The target is a bacterial DUF4864 domain-containing protein.

Target sequence: MRKIGMLTTLILANVTVAHAEAQAVFGRLASAPVQQFNQQIRQASHQQQHWVNDYREVALRFVGHGDIPSRIHAQQLDNDLVLSVALDGSKSDMIYILTLYRNDNLWQMREAEMGWRCQGQDSFTPVPCP

Starting nanobody, numbered sequentially along the chain: EVQLVESGGGVVQPGGSLRLSCAASGFIFRAQKLYWYRQAAGIERELIARISYDGYAYYVDSVKGRFTISRDNSENTMYLQMNSLRAEDTGLYYCAAREFIFSTGRIYKYWGQGTLVTVSS

In silico complex, binder last:
Amino acid sequence: MRKIGMLTTLILANVTVAHAEAQAVFGRLASAPVQQFNQQIRQASHQQQHWVNDYREVALRFVGHGDIPSRIHAQQLDNDLVLSVALDGSKSDMIYILTLYRNDNLWQMREAEMGWRCQGQDSFTPVPCP
Amino acid sequence: EVQLVESGGGVVQPGGSLRLSCAASGFIFRAQKLYWYRQAAGIERELIARISYDGYAYYVDSVKGRFTISRDNSENTMYLQMNSLRAEDTGLYYCAAREFIFSTGRIYKYWGQGTLVTVSS
Repeated sequence: MRKIGMLTTLILANVTVAHAEAQAVFGRLASAPVQQFNQQIRQASHQQQHWVNDYREVALRFVGHGDIPSRIHAQQLDNDLVLSVALDGSKSDMIYILTLYRNDNLWQMREAEMGWRCQGQDSFTPVPCP
Repeated sequence: EVQLVESGGGVVQPGGSLRLSCAASGFIFRAQKLYWYRQAAGIERELIARISYDGYAYYVDSVKGRFTISRDNSENTMYLQMNSLRAEDTGLYYCAAREFIFSTGRIYKYWGQGTLVTVSS
């Protein structure tokens, strides 16, 4: 845990380090699925379904991997709520990055991104692992 | 090391145009979401535009139709074309690149030092 001594110090100045995540390539999902999901949110709200009020529930419903443990981190950025949904799959790490905004007291999705990090790799890719 | 270096700032008349550049190194440029921010005196730094790795752009309302963000992945350079400039556009302009930390799920940004744009008659 505290083995971050010299290497961590050099890492703060060094290009070759964990900033290899900056080497990740995510895919932006097409606008049509995102807008279709926003329509589902609006219909569900009209039907008084409570999941639309909880951004974590919104995220998990969009992602659709309810049987895989997930870690959700929420961060307010530039008037949007940005969620990372990390999924621990058997063959790869999967990440969704979901950008939500508040419109008329309803959560709506502005965009969604996805990435895969395959075993033995340091970076994310926009396509599933082989 | 990650470096972002802005250029192209200067003094311009209202109604004029400027093109800002952001030269990047130390990361996979074509893979990253990129941003322009500006900071007027006494105000917090504000987002004005962002561009996804596939070229999809988003603008805040105050600059829509006047500013255009773009990227040239072969030159590792992002641009901001600013037209119909107003006094209110005066400020320090910063480029930024997204960093995602998988272990925590947090998003951080790398920042340039900024380039000054002054719109005055």

All structures and effects on binding described here are computational predictions, not measurements.

The first step, p.Ile107Leu in the binder's CDR3, ranks far lower than the starting design, which remains the parent. Ile107 rests against target Leu77 and Val82 and forms a backbone hydrogen bond with target Gln75. With leucine, the binder cannot be placed reliably, so there are no new contacts to compare. The site may depend on isoleucine's β-branched shape as well as its hydrophobicity.

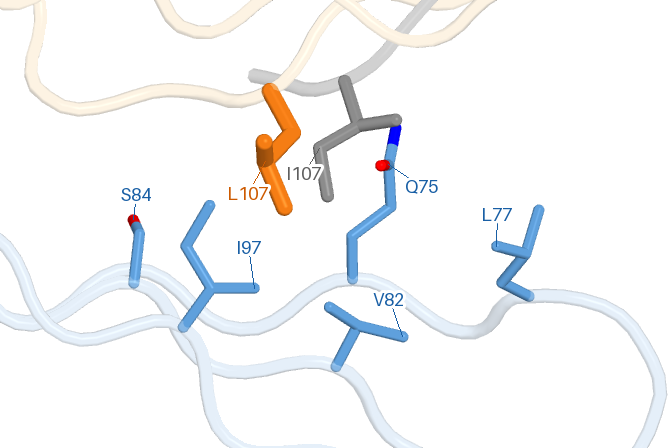
Substitution p.Ile107Leu near target Gln75, Leu77 and Val82, with the old side chain in gray, the new one in orange and target residues in blue. Each close-up shows one of several predicted models, with close polar atoms joined by dashes; the text follows the consensus of the predictions, so the two can differ.

With p.Lys109Tyr in CDR3, predicted binding is essentially unchanged, and the parent stays. Lys109 forms a salt bridge with target Asp78, whereas tyrosine lies against target Gln75 and Leu77 in a shifted pose. The new packing may roughly offset the lost charge pair.

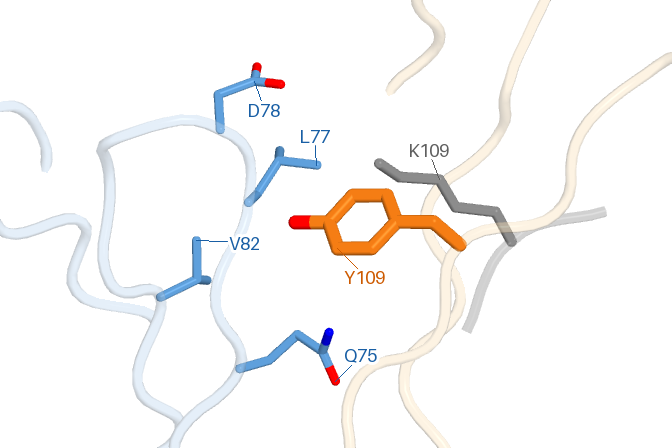
Substitution p.Lys109Tyr beside target Gln75, Leu77 and Asp78.

Substituting p.Phe102Pro in CDR3 greatly improves the modelled interface, and this variant becomes the parent. Phe102 contacts target Ile95, Arg117 and Phe124. Proline keeps only Phe124 of these, along with the backbone hydrogen bond to target Arg71, and binder Tyr53 loses touch with target Gly27. The contacts alone do not explain the gain, though a compact residue may fit this part of the loop more easily.

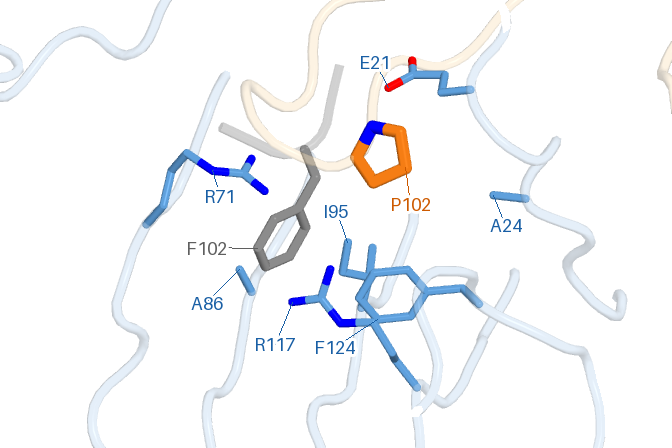
Substitution p.Phe102Pro among target Arg71, Ile95, Arg117 and Phe124.

In CDR2, p.Tyr56Gly ranks lower than the parent. Tyr56 lies against target Arg28, which glycine hardly reaches. Binder Tyr53 picks up contacts with target Gly27 and Arg28, but binder Arg50 loses its salt bridge to target Glu111. Aromatic rings pair well with arginine's flat guanidinium group, and the rearrangement apparently fails to replace that support.

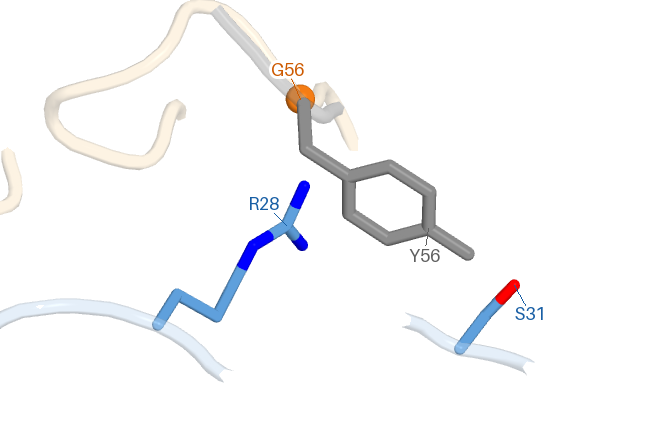
Substitution p.Tyr56Gly with target Arg28 and Ser31.

Predicted binding is sharply reduced by p.Asp54Glu, also in CDR2. Asp54 forms a salt bridge with target Arg28, while glutamate only grazes it, and the bridge from binder Arg50 to target Glu111 disappears too. Since the charge is the same, the extra methylene probably puts the carboxylate out of position.

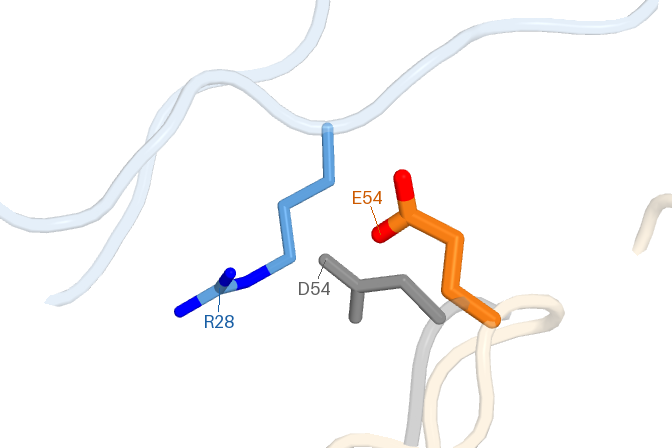
Substitution p.Asp54Glu next to target Arg28.

The next step combines p.Gln32Tyr in CDR1 with p.Tyr56Gly and p.Pro102Asp, and the modelled interface deteriorates. The binder adopts a different pose. Its residue 32, previously just brushing target Gln23 and Ala24, now leans on target Arg71, while Gly56 has no stable partner. Asp102 exchanges proline's contacts with target Arg71 and Phe124 for marginal ones with His73 and Gln75. Because p.Tyr56Gly is unfavorable alone, the effect of the other two is unclear.

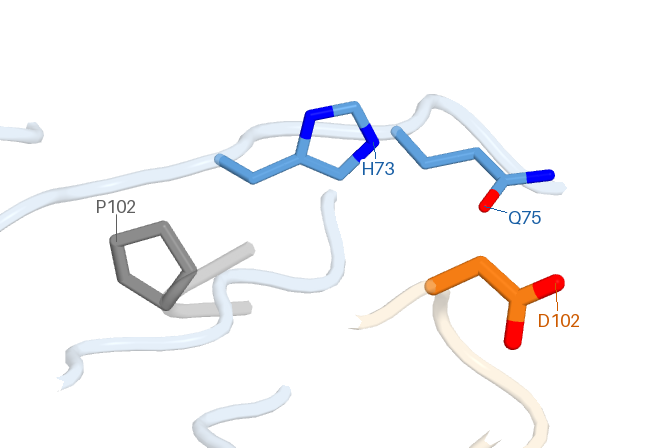
Substitution p.Pro102Asp near target His73 and Gln75, with the old binder superimposed on the new pose.

Repeated on the Pro102 parent, p.Ile107Leu again ranks far lower. Isoleucine's contacts with target Gln75, Leu77 and Val82 give way to a complex too uncertain to interpret. The preference for isoleucine thus holds with either phenylalanine or proline at binder position 102.

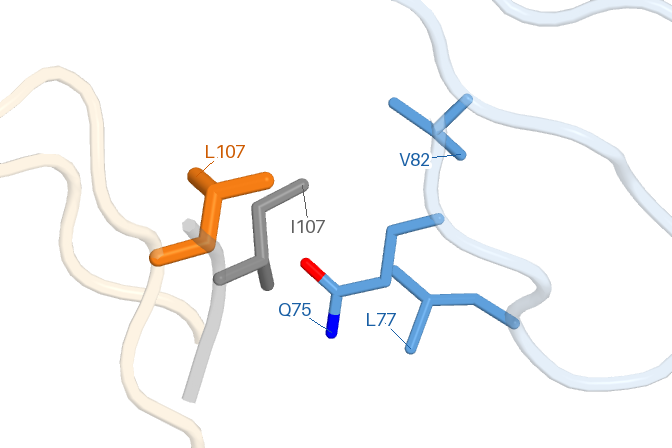
Substitution p.Ile107Leu superimposed on the parent's pose, with target Gln75, Leu77 and Val82.

Together, p.Lys33Gln, p.Pro102Leu and p.Gly105Tyr reduce predicted binding. In CDR1, Lys33 forms salt bridges with target Glu111 and Glu113, whereas glutamine offers a hydrogen bond to Glu111. Leu102 touches target Ser123 and Phe124 but lacks the backbone bond to Arg71. Where glycine makes little contact, Tyr105 reaches target Arg71, His73, Ala86, Ile95 and Phe124 and hydrogen-bonds with Ser84 and Arg117. Meanwhile, binder Leu47, Tyr58 and Phe100 lose their respective contacts with target Asp78, Arg110 and Ser84. No single substitution can be assigned the decline.

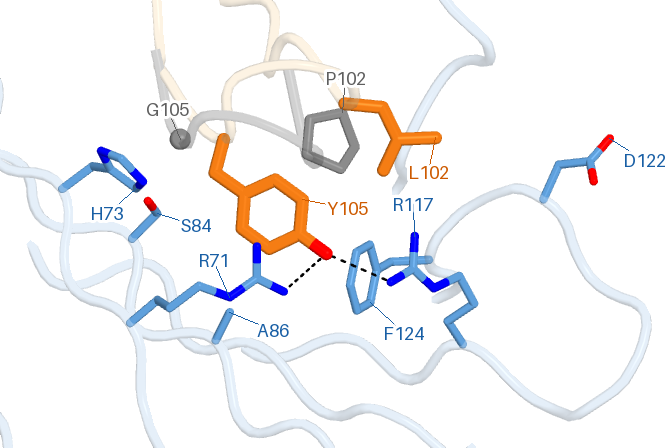
Substitutions p.Gly105Tyr and p.Pro102Leu among target Arg71, His73, Ser84, Arg117 and Phe124.

The modelled interface deteriorates markedly with p.Thr104Arg in CDR3. Thr104 has a backbone hydrogen bond with target Arg71, while arginine only skims Arg71 and His73. New hydrogen bonds from binder Ser103 to target Glu21 do not compensate. A long, positive side chain may be poorly tolerated so near target Arg71.

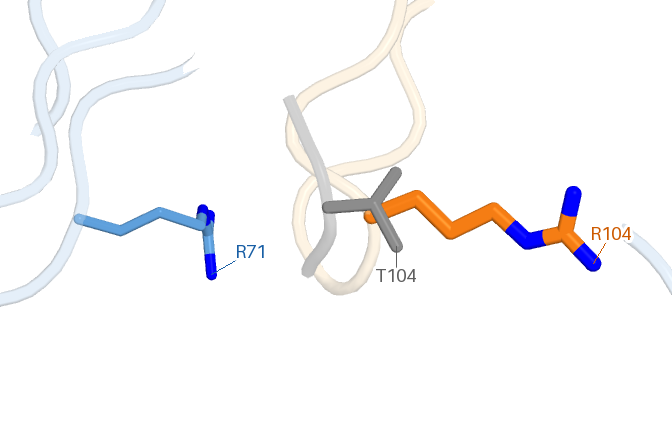
Substitution p.Thr104Arg beside target Arg71.

A variant carrying p.Tyr58Ser, p.Pro102Arg and p.Arg106Gly ranks far lower. In the parent, these binder positions contact target Arg110, Phe124 and His73, respectively. The variant has no dependable pose, perhaps because CDR2 and CDR3 lose support at once, but the individual effects cannot be separated.

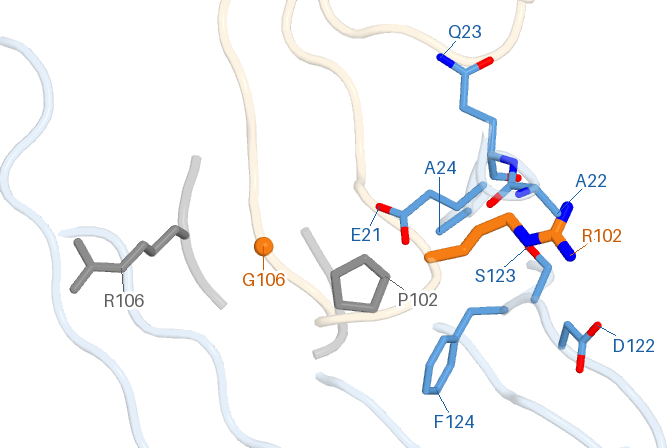
Substitutions p.Pro102Arg and p.Arg106Gly superimposed on the parent's pose, near target Glu21, Gln23 and Phe124.

Combining p.Arg50Ala, p.Tyr56Asp and p.Arg106Gln strongly reduces predicted binding. Alanine removes binder Arg50's close approach to the like-charged target Arg110, but also its salt bridge with Glu111. In a shifted pose, binder Asp56 gains a salt bridge to target Arg28 as binder Asp54 loses its own, which suggests that the two acids compete. Gln106 retains little of arginine's contact with target His73. Any of these changes could contribute.

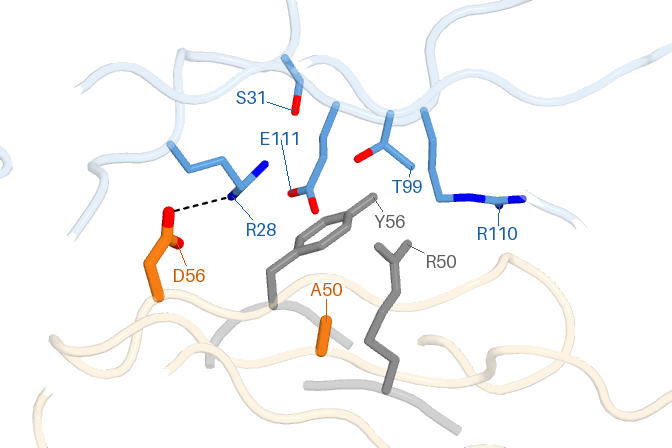
Substitutions p.Arg50Ala and p.Tyr56Asp with target Arg28, Arg110 and Glu111.

With p.Gly105Leu in CDR3, the design ranks higher and becomes the parent. Glycine scarcely meets the target strands, whereas leucine settles against target Arg71, His73, Ser84 and Ala86. Filling this space apparently outweighs the loss of the backbone hydrogen bonds from binder Pro102 and Thr104 to target Arg71. Tyrosine reaches the same patch in the earlier combination, where its own effect is unknown.

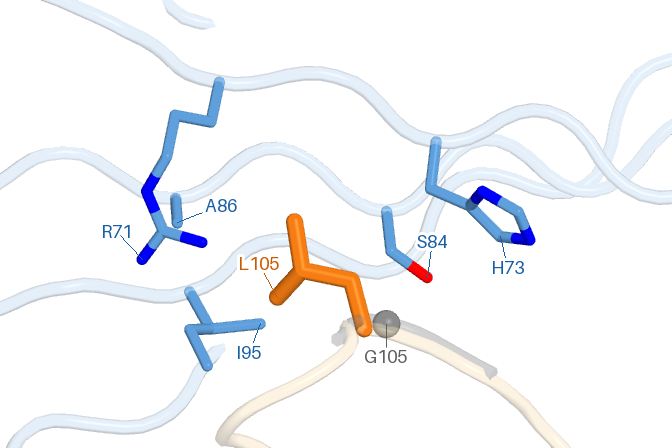
Substitution p.Gly105Leu among target Arg71, His73, Ser84, Ala86 and Ile95.

Predicted binding is improved by p.Lys33Val, p.Tyr53Thr and p.Tyr56Phe together, and all three pass into the parent. Val33 gives up lysine's salt bridges to target Glu111 and Glu113. Tyr53 contacts target Phe26, Gly27 and Glu113, but threonine merely brushes Phe26. Phe56 keeps an aromatic ring against target Arg28, and binder Pro102 gains contact with target Glu21. These changes are mostly losses and do not explain the result, although they show that Lys33 and Tyr53 are replaceable in this combination.

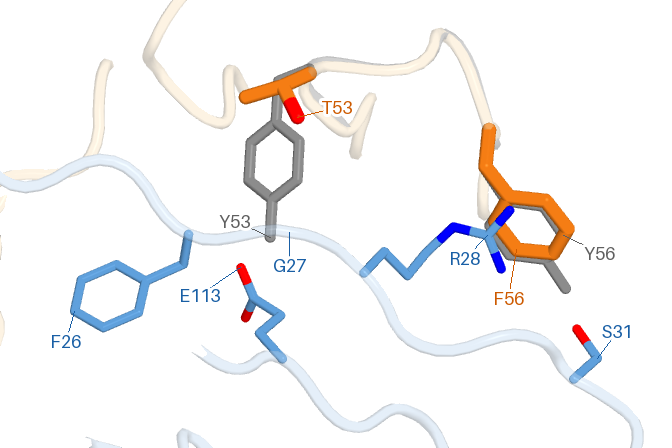
Substitutions p.Tyr53Thr and p.Tyr56Phe near target Phe26, Gly27, Arg28 and Glu113.

The step p.Pro102Ala leaves predicted binding about the same, so proline is retained. Proline touches target Glu21 and Phe124. Alanine keeps the Phe124 contact and forms a backbone hydrogen bond with Glu21, while binder Leu105 gains one with target Ser84. This suggests that small size matters more here than proline's rigid ring.

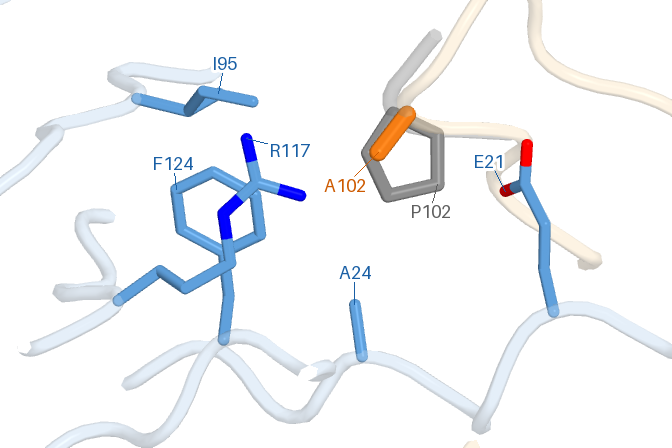
Substitution p.Pro102Ala with target Glu21, Ala24 and Phe124.

In CDR2, p.Ser52Lys ranks far lower and is not kept. Ser52 sits just within reach of target Arg28 and Glu111, and with lysine no reliable placement emerges. A long cation may crowd this space or disturb the neighboring salt bridges.

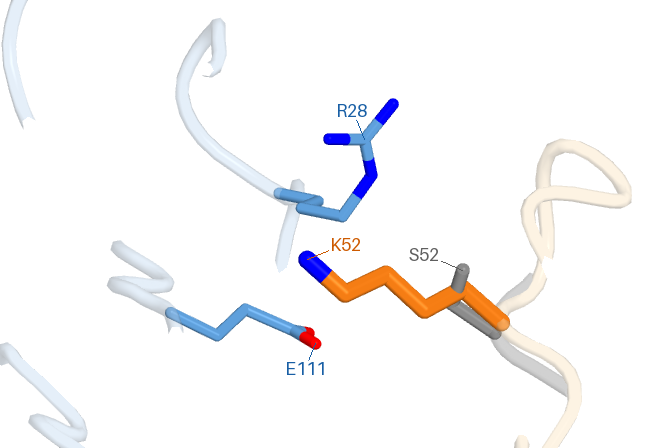
Substitution p.Ser52Lys superimposed on the parent's pose, with target Arg28 and Glu111.

The best design carries p.Lys33Val, p.Tyr53Thr, p.Tyr56Phe, p.Phe102Pro and p.Gly105Leu. It ranks far higher than the starting nanobody, and its interface is predicted with confidence.

Final sequence: EVQLVESGGGVVQPGGSLRLSCAASGFIFRAQVLYWYRQAAGIERELIARISTDGFAYYVDSVKGRFTISRDNSENTMYLQMNSLRAEDTGLYYCAAREFIPSTLRIYKYWGQGTLVTVSS

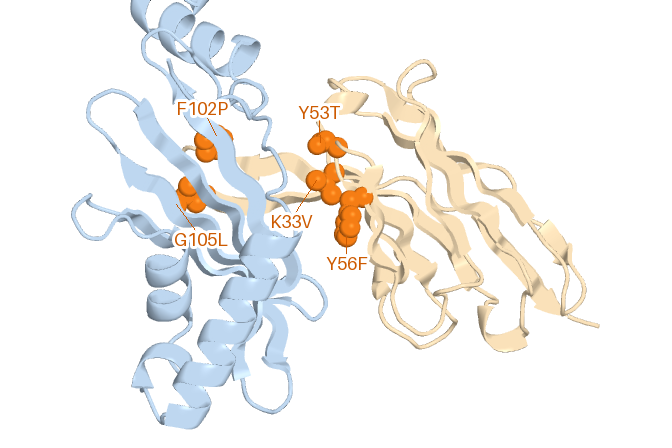
The final complex, with the target in pale blue, the binder in pale orange and side chains that differ from the start as orange spheres.

Against this target, the predictions favor a CDR3 that covers the strands with well-fitting hydrophobic side chains. Binder Phe100 meets target Phe26, Ile95 and Ile97, binder Leu105 fills the space by target His73 and Ala86, and binder Ile107 rests on target Leu77 and Val82. Binder position 102 does best with a compact proline or alanine.

In CDR2, they favor a short acid at 54 and an aromatic ring at 56, both engaging target Arg28. The best design also keeps salt bridges from binder Arg50, Arg98 and Lys109 to target Glu111, Glu113 and Asp78, respectively, although tyrosine serves about as well at 109. The binder changes to avoid are leucine at 107, glutamate at 54, glycine at 56, and long positive side chains at 52 or 104, each of which lies near a target arginine.